# A minibinder against a YCII-related protein, mutation by mutation

An arginine on one of the target's helices stands out at this site, because the starting binder surrounded it with both acidic and aromatic side chains. The target is a YCII-related domain-containing protein from Alcanivoracaceae, and the binder is a helical miniprotein of 64 residues. All the structures and effects described here were computed, not measured.

Target sequence: MKYLCLVYIDEQRLAALPRQALDRLAADSAAYDSALQQRHCVLDARCLRSAQLATTVRPGHPDANVPLITDGPYADTSEQLSGYMLIEAGDLDQAIRIAAQIPAGALGCVEIRPLGP

Starting binder: SREEKEEELREAIEEAYELAKKKFGDDESADNRAYYWLANHLGLFDSKEEAEEFFEEVIAEAKA

That arginine, the target's Arg19, belongs to a largely helical stretch running from Glu11 to Ala26, which was met mainly by the binder's second and third helices. The binder's first helix reached the start of this stretch and a neighbouring target patch around Arg49, Gln52 and Leu53. Each step was made on the best design so far and compared with it.

## Step 1: Leu19Gly + Phe24His

Leu19Gly + Phe24His made predicted binding much weaker. In the binder's first helix, Leu19 had rested against the target's Gln52 and Leu53, and Phe24 against its Glu11, Gln12 and Ala15. Glycine offered only a backbone hydrogen bond to Gln52, histidine reached only Gln12, and the binder's Lys23 lost its salt bridge to target Glu11. A new backbone hydrogen bond between binder Glu8 and target Arg49 apparently could not make up for the lost packing. The starting design stayed in place.

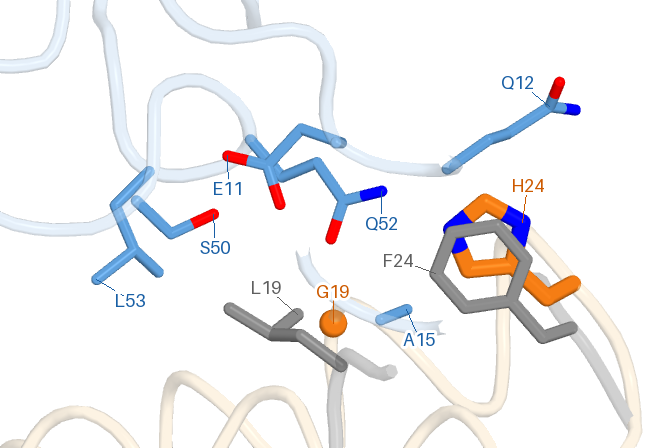
Leu19Gly + Phe24His near target Glu11, Gln12, Ala15, Gln52 and Leu53, with old side chains gray, new ones orange and target residues blue. These views use one predicted model apiece and draw its polar contacts as dashes; the discussion ignores those that don't recur across predictions.

## Step 2: Asn32Arg + Tyr36Asn

Asn32Arg + Tyr36Asn is worth a look because it severely impaired modelled binding. In the second helix, Asn32 had hydrogen-bonded to the target backbone at Ala15 and Leu17, while Tyr36 lay against the target's Leu14, Leu22 and Leu25. The variant could not be placed reliably and was dropped. Arginine may be too long for the backbone site, and asparagine too small and polar for the leucines.

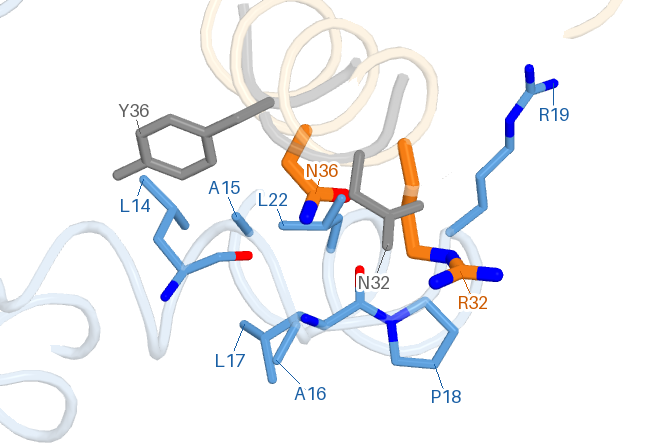
Asn32Arg + Tyr36Asn, laid onto the earlier pose, near target Leu14, Ala15, Leu17 and Leu22.

## Step 3: Asp31Leu

Evaluating Asp31Leu suggested far poorer binding. Asp31, in the second helix, had formed a salt bridge with the target's Arg19, which leucine cannot do. This mutation alone left the complex without a dependable pose, so the charge pair probably helps anchor the binder. Aspartate was retained.

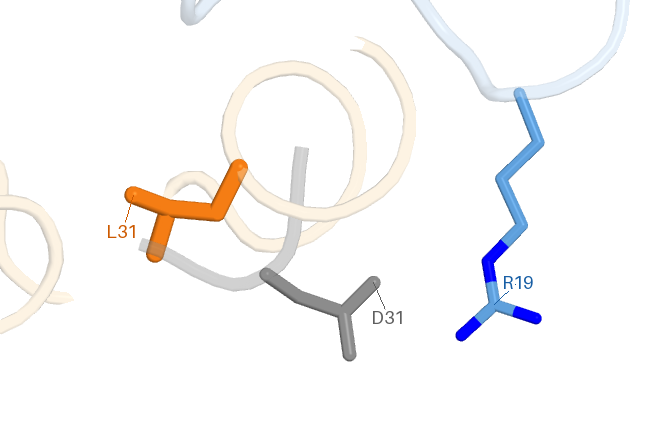
Asp31Leu, laid onto the earlier pose, beside target Arg19.

## Step 4: Ala39Asp

Ala39Asp was expected to lower affinity sharply. Ala39 of the second helix had only grazed the target's Leu22, Asp23 and Ala26. Aspartate pressed against Ala26 and Asp23 and hydrogen-bonded to the latter's backbone, but this put like charges side by side. The binder's Tyr35 lost its hold on Asp23, and its Asn40 left Ala26. I would suspect crowding as well as repulsion. Alanine stayed.

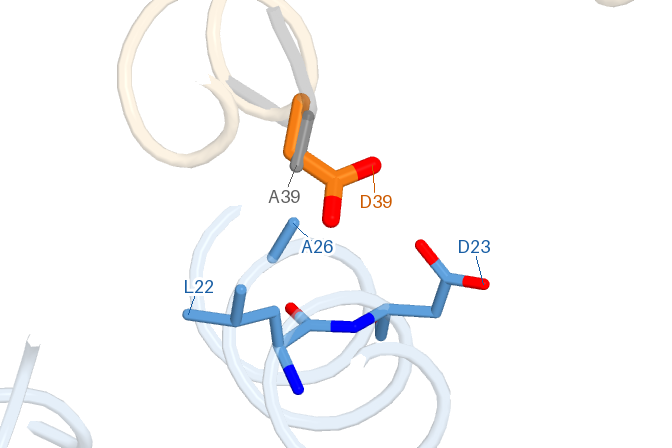
Ala39Asp beside target Leu22, Asp23 and Ala26.

## Step 5: Lys48Leu + Phe55Ile

Following Lys48Leu + Phe55Ile, the modelled complex showed badly impaired binding. In the third helix, Lys48 had paired with the target's Asp23 and Phe55 had lain against its Arg19. The variant lacked both the charge and the flat ring, and its placement was uncertain. Either loss could have been responsible, and neither mutation was kept.

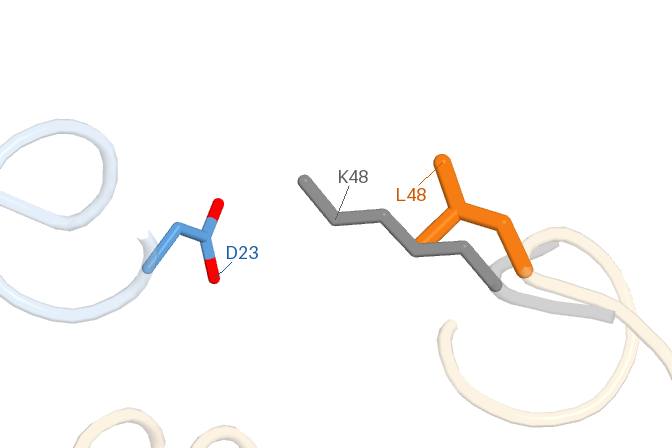
Lys48Leu, laid onto the earlier pose, beside target Asp23.

## Step 6: Phe24Arg + Asn32Val

The predicted effect of Phe24Arg + Asn32Val was strongly unfavorable, and no trustworthy pose emerged. Arginine replaced the ring covering the target's Glu11, Gln12 and Ala15, while valine has no side-chain amide to bond with the target backbone at Ala15 and Leu17. With their contributions unresolved, both were set aside.

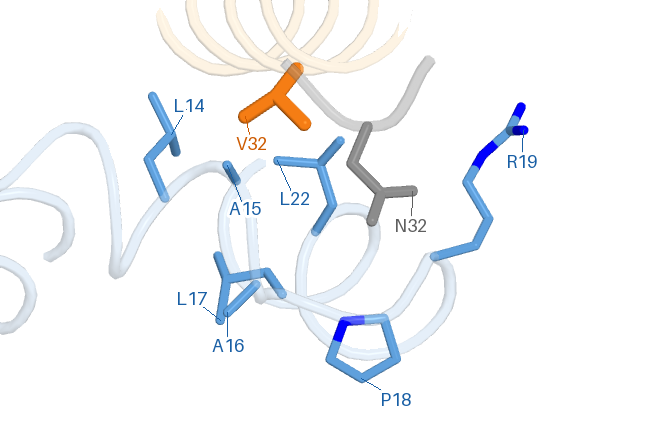
Asn32Val near target Ala15, Leu17 and Leu22.

## Step 7: Phe24His

Phe24His on its own made computed binding much weaker. As in step 1, histidine touched the target's Gln12 but no longer Glu11 or Ala15, and the neighbouring binder Lys23 came away from target Glu11 and Gln52. This mutation was therefore enough for a large loss even with the binder's Leu19 intact. A smaller, more polar ring seems a poor substitute here, and phenylalanine remained.

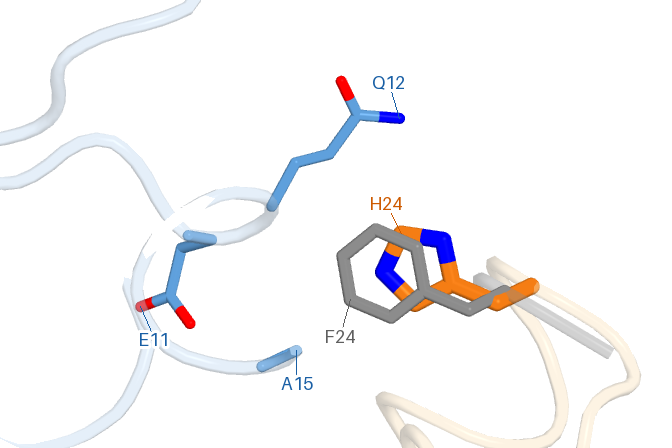
Phe24His against target Glu11, Gln12 and Ala15.

## Step 8: Lys23Phe + Glu56Asp

Lys23Phe + Glu56Asp deserves a look because it greatly impaired predicted binding. At the binder's position 23, phenylalanine gave up the salt bridge to target Glu11 and hardly reached Gln52. In the third helix, Asp56 preserved the salt bridge that glutamate had made with target Arg19. Binder Tyr36 and Asn40 also slipped off target Leu25 and Ala26, respectively. The lysine is the more obvious loss, though the shorter acid may have shifted the binder. The pair was discarded.

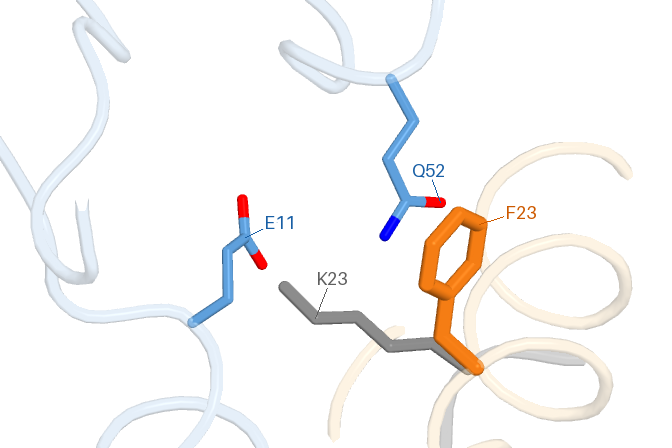
Lys23Phe near target Glu11 and Gln52.

## Step 9: Ala12Arg + Phe24Leu

Evaluating Ala12Arg + Phe24Leu suggested poorer binding. In the first helix, Ala12 had been just within reach of the target's Arg49, and arginine packed against it at the price of adjacent positive charges. Leucine, like histidine before it, touched only target Gln12, and binder Lys23 again lost its bridge to Glu11. The decline was milder than with histidine, hinting that hydrophobicity helps at position 24, although the second mutation clouds the comparison. The starting design still led.

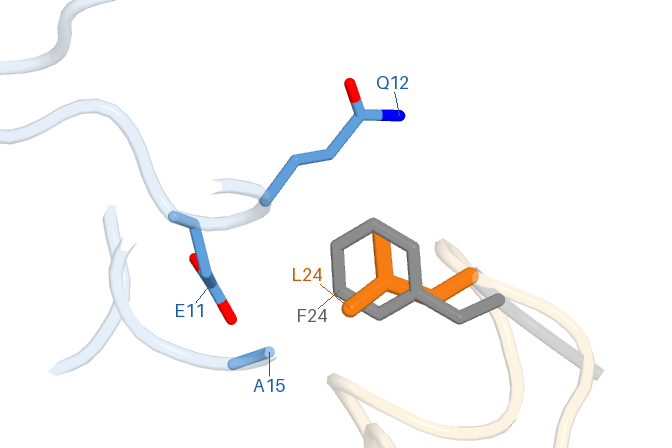
Phe24Leu against target Glu11, Gln12 and Ala15.

## Step 10: Ala16Glu + Ser29Met

Ala16Glu + Ser29Met was expected to raise affinity. Ala16, in the first helix, had made no consistent contact. Glutamate reached the target's loop, packing against Arg49 and Ser50, with a salt bridge to the former and a hydrogen bond to the backbone of the latter. In the second helix, Ser29 had only brushed target Ala15, whereas methionine lay across Gln12 and Ala15.

Both mutations put underused positions to work, one by matching a charge and one by adding nonpolar surface, so I cannot assign the gain to either alone. Binder Asn32 also gained contact with target Leu22, while Arg33 and Asn40 lost some packing. This became the best design so far.

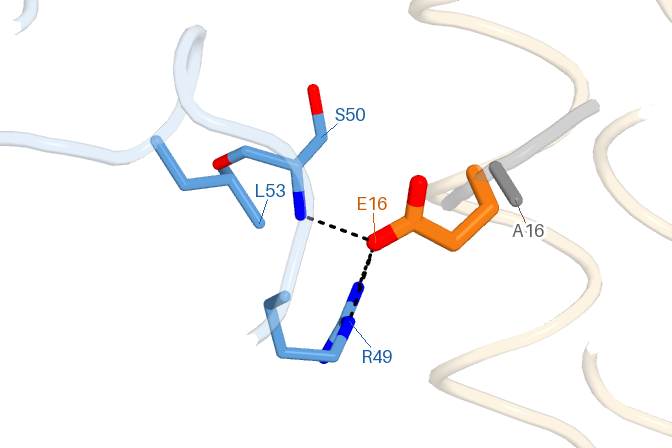
Ala16Glu beside target Arg49, Ser50 and Leu53.

## Step 11: Lys23Tyr

Following Lys23Tyr, the complex showed impaired binding in the prediction. Lysine had been lying against the target's Gln52, and tyrosine did the same, but a backbone hydrogen bond between binder Leu19 and Gln52 disappeared. The contacts explain this only partly. Together with step 8, it suggests that a flexible cation suits this spot better than a ring. Lysine was kept.

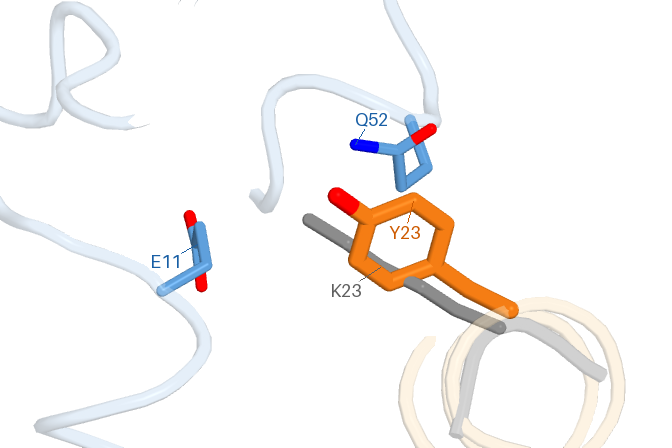
Lys23Tyr near target Glu11 and Gln52.

## Step 12: Ala39Lys + Asn40Phe

The computed effect of Ala39Lys + Asn40Phe was strongly unfavorable. Both second-helix positions had been at the margin of contact. Lysine now bridged to the target's Asp23 and packed against Ala26, and phenylalanine reached its Cys47. However, binder Phe55 and Glu56 both lost target Arg19. The added bulk may have levered the third helix away, and the pair was not adopted.

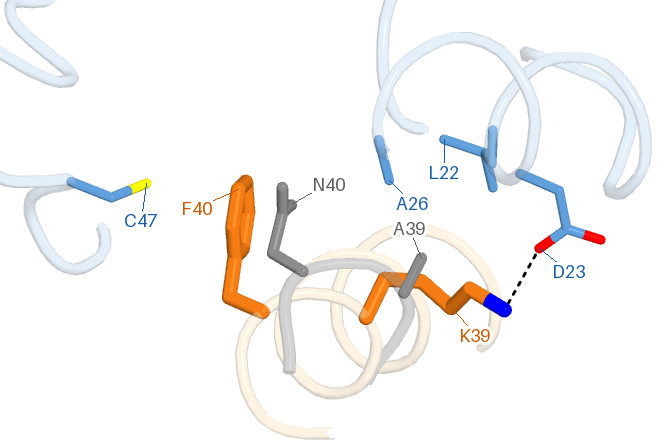
Ala39Lys + Asn40Phe among target Leu22, Asp23, Ala26 and Cys47.

## Step 13: Ala20Gly + Met29Ser

Ala20Gly + Met29Ser made predicted binding weaker. Glycine removed the first helix's faint contact from position 20 to target Gln52, and serine gave up methionine's packing on target Gln12 and Ala15. Binder Arg33 traded packing on target Leu14 for a hydrogen bond to Ser50, and binder Glu16 stopped packing against Ser50. This fits a useful role for methionine, but glycine could also have loosened the helix. Ala20 and Met29 stayed.

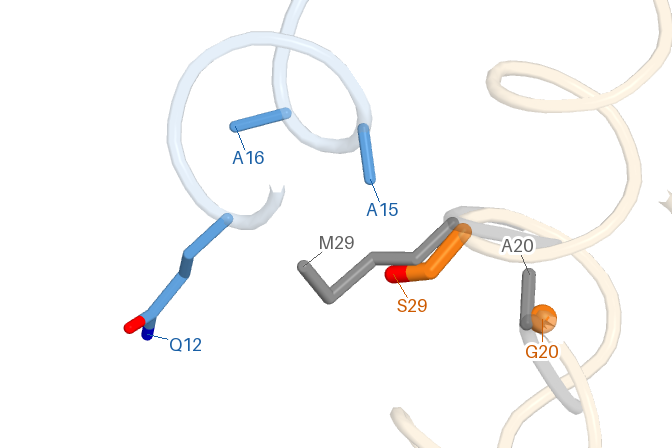
Ala20Gly + Met29Ser near target Gln12, Ala15 and Ala16.

## Step 14: Ala12Pro + Ala39Gln

Ala12Pro + Ala39Gln merits a look because it severely impaired modelled binding. Ala12 had by now been packing against target Arg49; proline replaced that with a backbone hydrogen bond, but tends to distort helices. Glutamine, unlike Ala39, hydrogen-bonded to target Asp23 and the Leu22 backbone. Meanwhile binder Arg33, Tyr35 and Trp37 lost packing on target Leu14, Asp23 and Leu48, respectively.

The pair was dropped. Acidic, basic and neutral replacements at position 39 had all accompanied large losses, which points toward limited room, though only aspartate was tested alone.

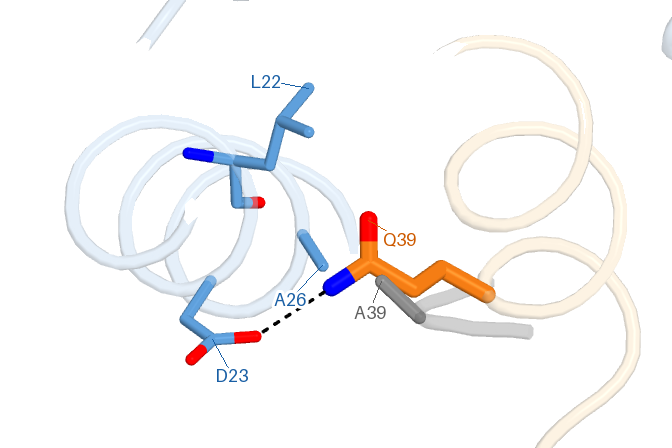
Ala39Gln beside target Leu22, Asp23 and Ala26.

## Step 15: Glu16Arg + Phe24Gln

Evaluating Glu16Arg + Phe24Gln suggested far poorer binding, with no reliable placement of the binder. The first mutation reversed the charge that had paired with target Arg49, and the second removed the ring from target Glu11, Gln12 and Ala15. Either could plausibly have been disruptive, and neither was carried forward.

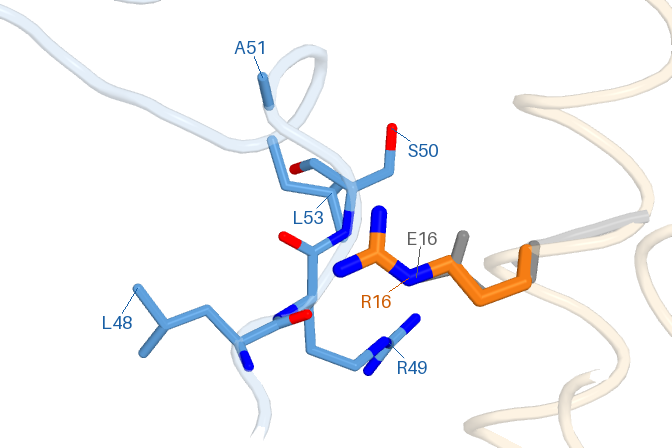
Glu16Arg, laid onto the earlier pose, near target Arg49, Ser50 and Leu53.

## Step 16: Phe55Tyr

Phe55Tyr was expected to raise affinity. Tyrosine in the third helix lay against the target's Arg19 as phenylalanine had, and binder Tyr36 and Asn40 gained contact with target Ala26. No new hydrogen bond appeared, so the hydroxyl's role is unclear. It may suit the polar surroundings of the arginine and let the binder settle more closely. The mutation was kept.

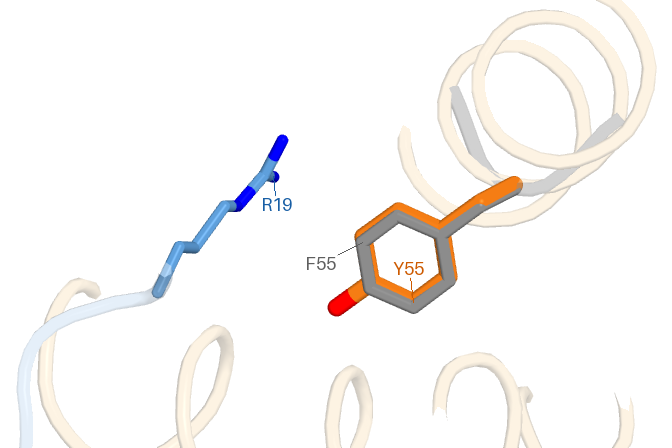
Phe55Tyr against target Arg19.

## The resulting design

The best design overall carried Ala16Glu + Ser29Met + Phe55Tyr. It had a confidently modelled interface and was predicted to bind better than the start.

Final binder: SREEKEEELREAIEEEYELAKKKFGDDEMADNRAYYWLANHLGLFDSKEEAEEFYEEVIAEAKA

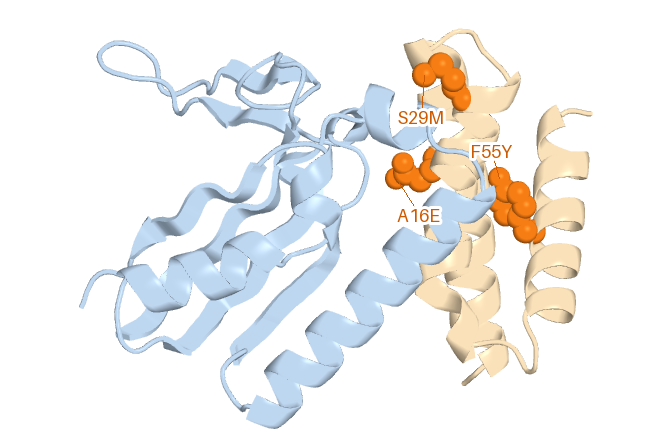
The whole final complex, with the target pale blue, the binder pale orange and side chains that differ from the start as orange spheres.

## What this target wants from a binder

The predictions favor surrounding the target's Arg19 with acids at binder positions 31 and 56 and aromatic rings at 35 and 55, with tyrosine preferred to phenylalanine at 55. At the target's Glu11, Gln12 and Ala15, they favor the binder's Phe24, flanked by Lys23 and Met29. At the target's Arg49 loop, they favor an acid long enough to reach it, as binder Glu16 did.

Binder Asn32 against the target backbone, Tyr36 against its leucines, Lys48 against Asp23 and Leu19 against Gln52 and Leu53 also look worth preserving, though these were only changed in pairs. Binder Glu15, Arg33 and Trp37 held contacts but were never varied.

The predictions argue against enlarging binder Ala39, putting a ring at position 23 or replacing Phe24. More tentatively, they disfavor positive charge facing target Arg49 and glycine or proline in the first helix. New polar contacts did not pay when established ones were displaced, so the favored additions are those that leave the existing anchors in place.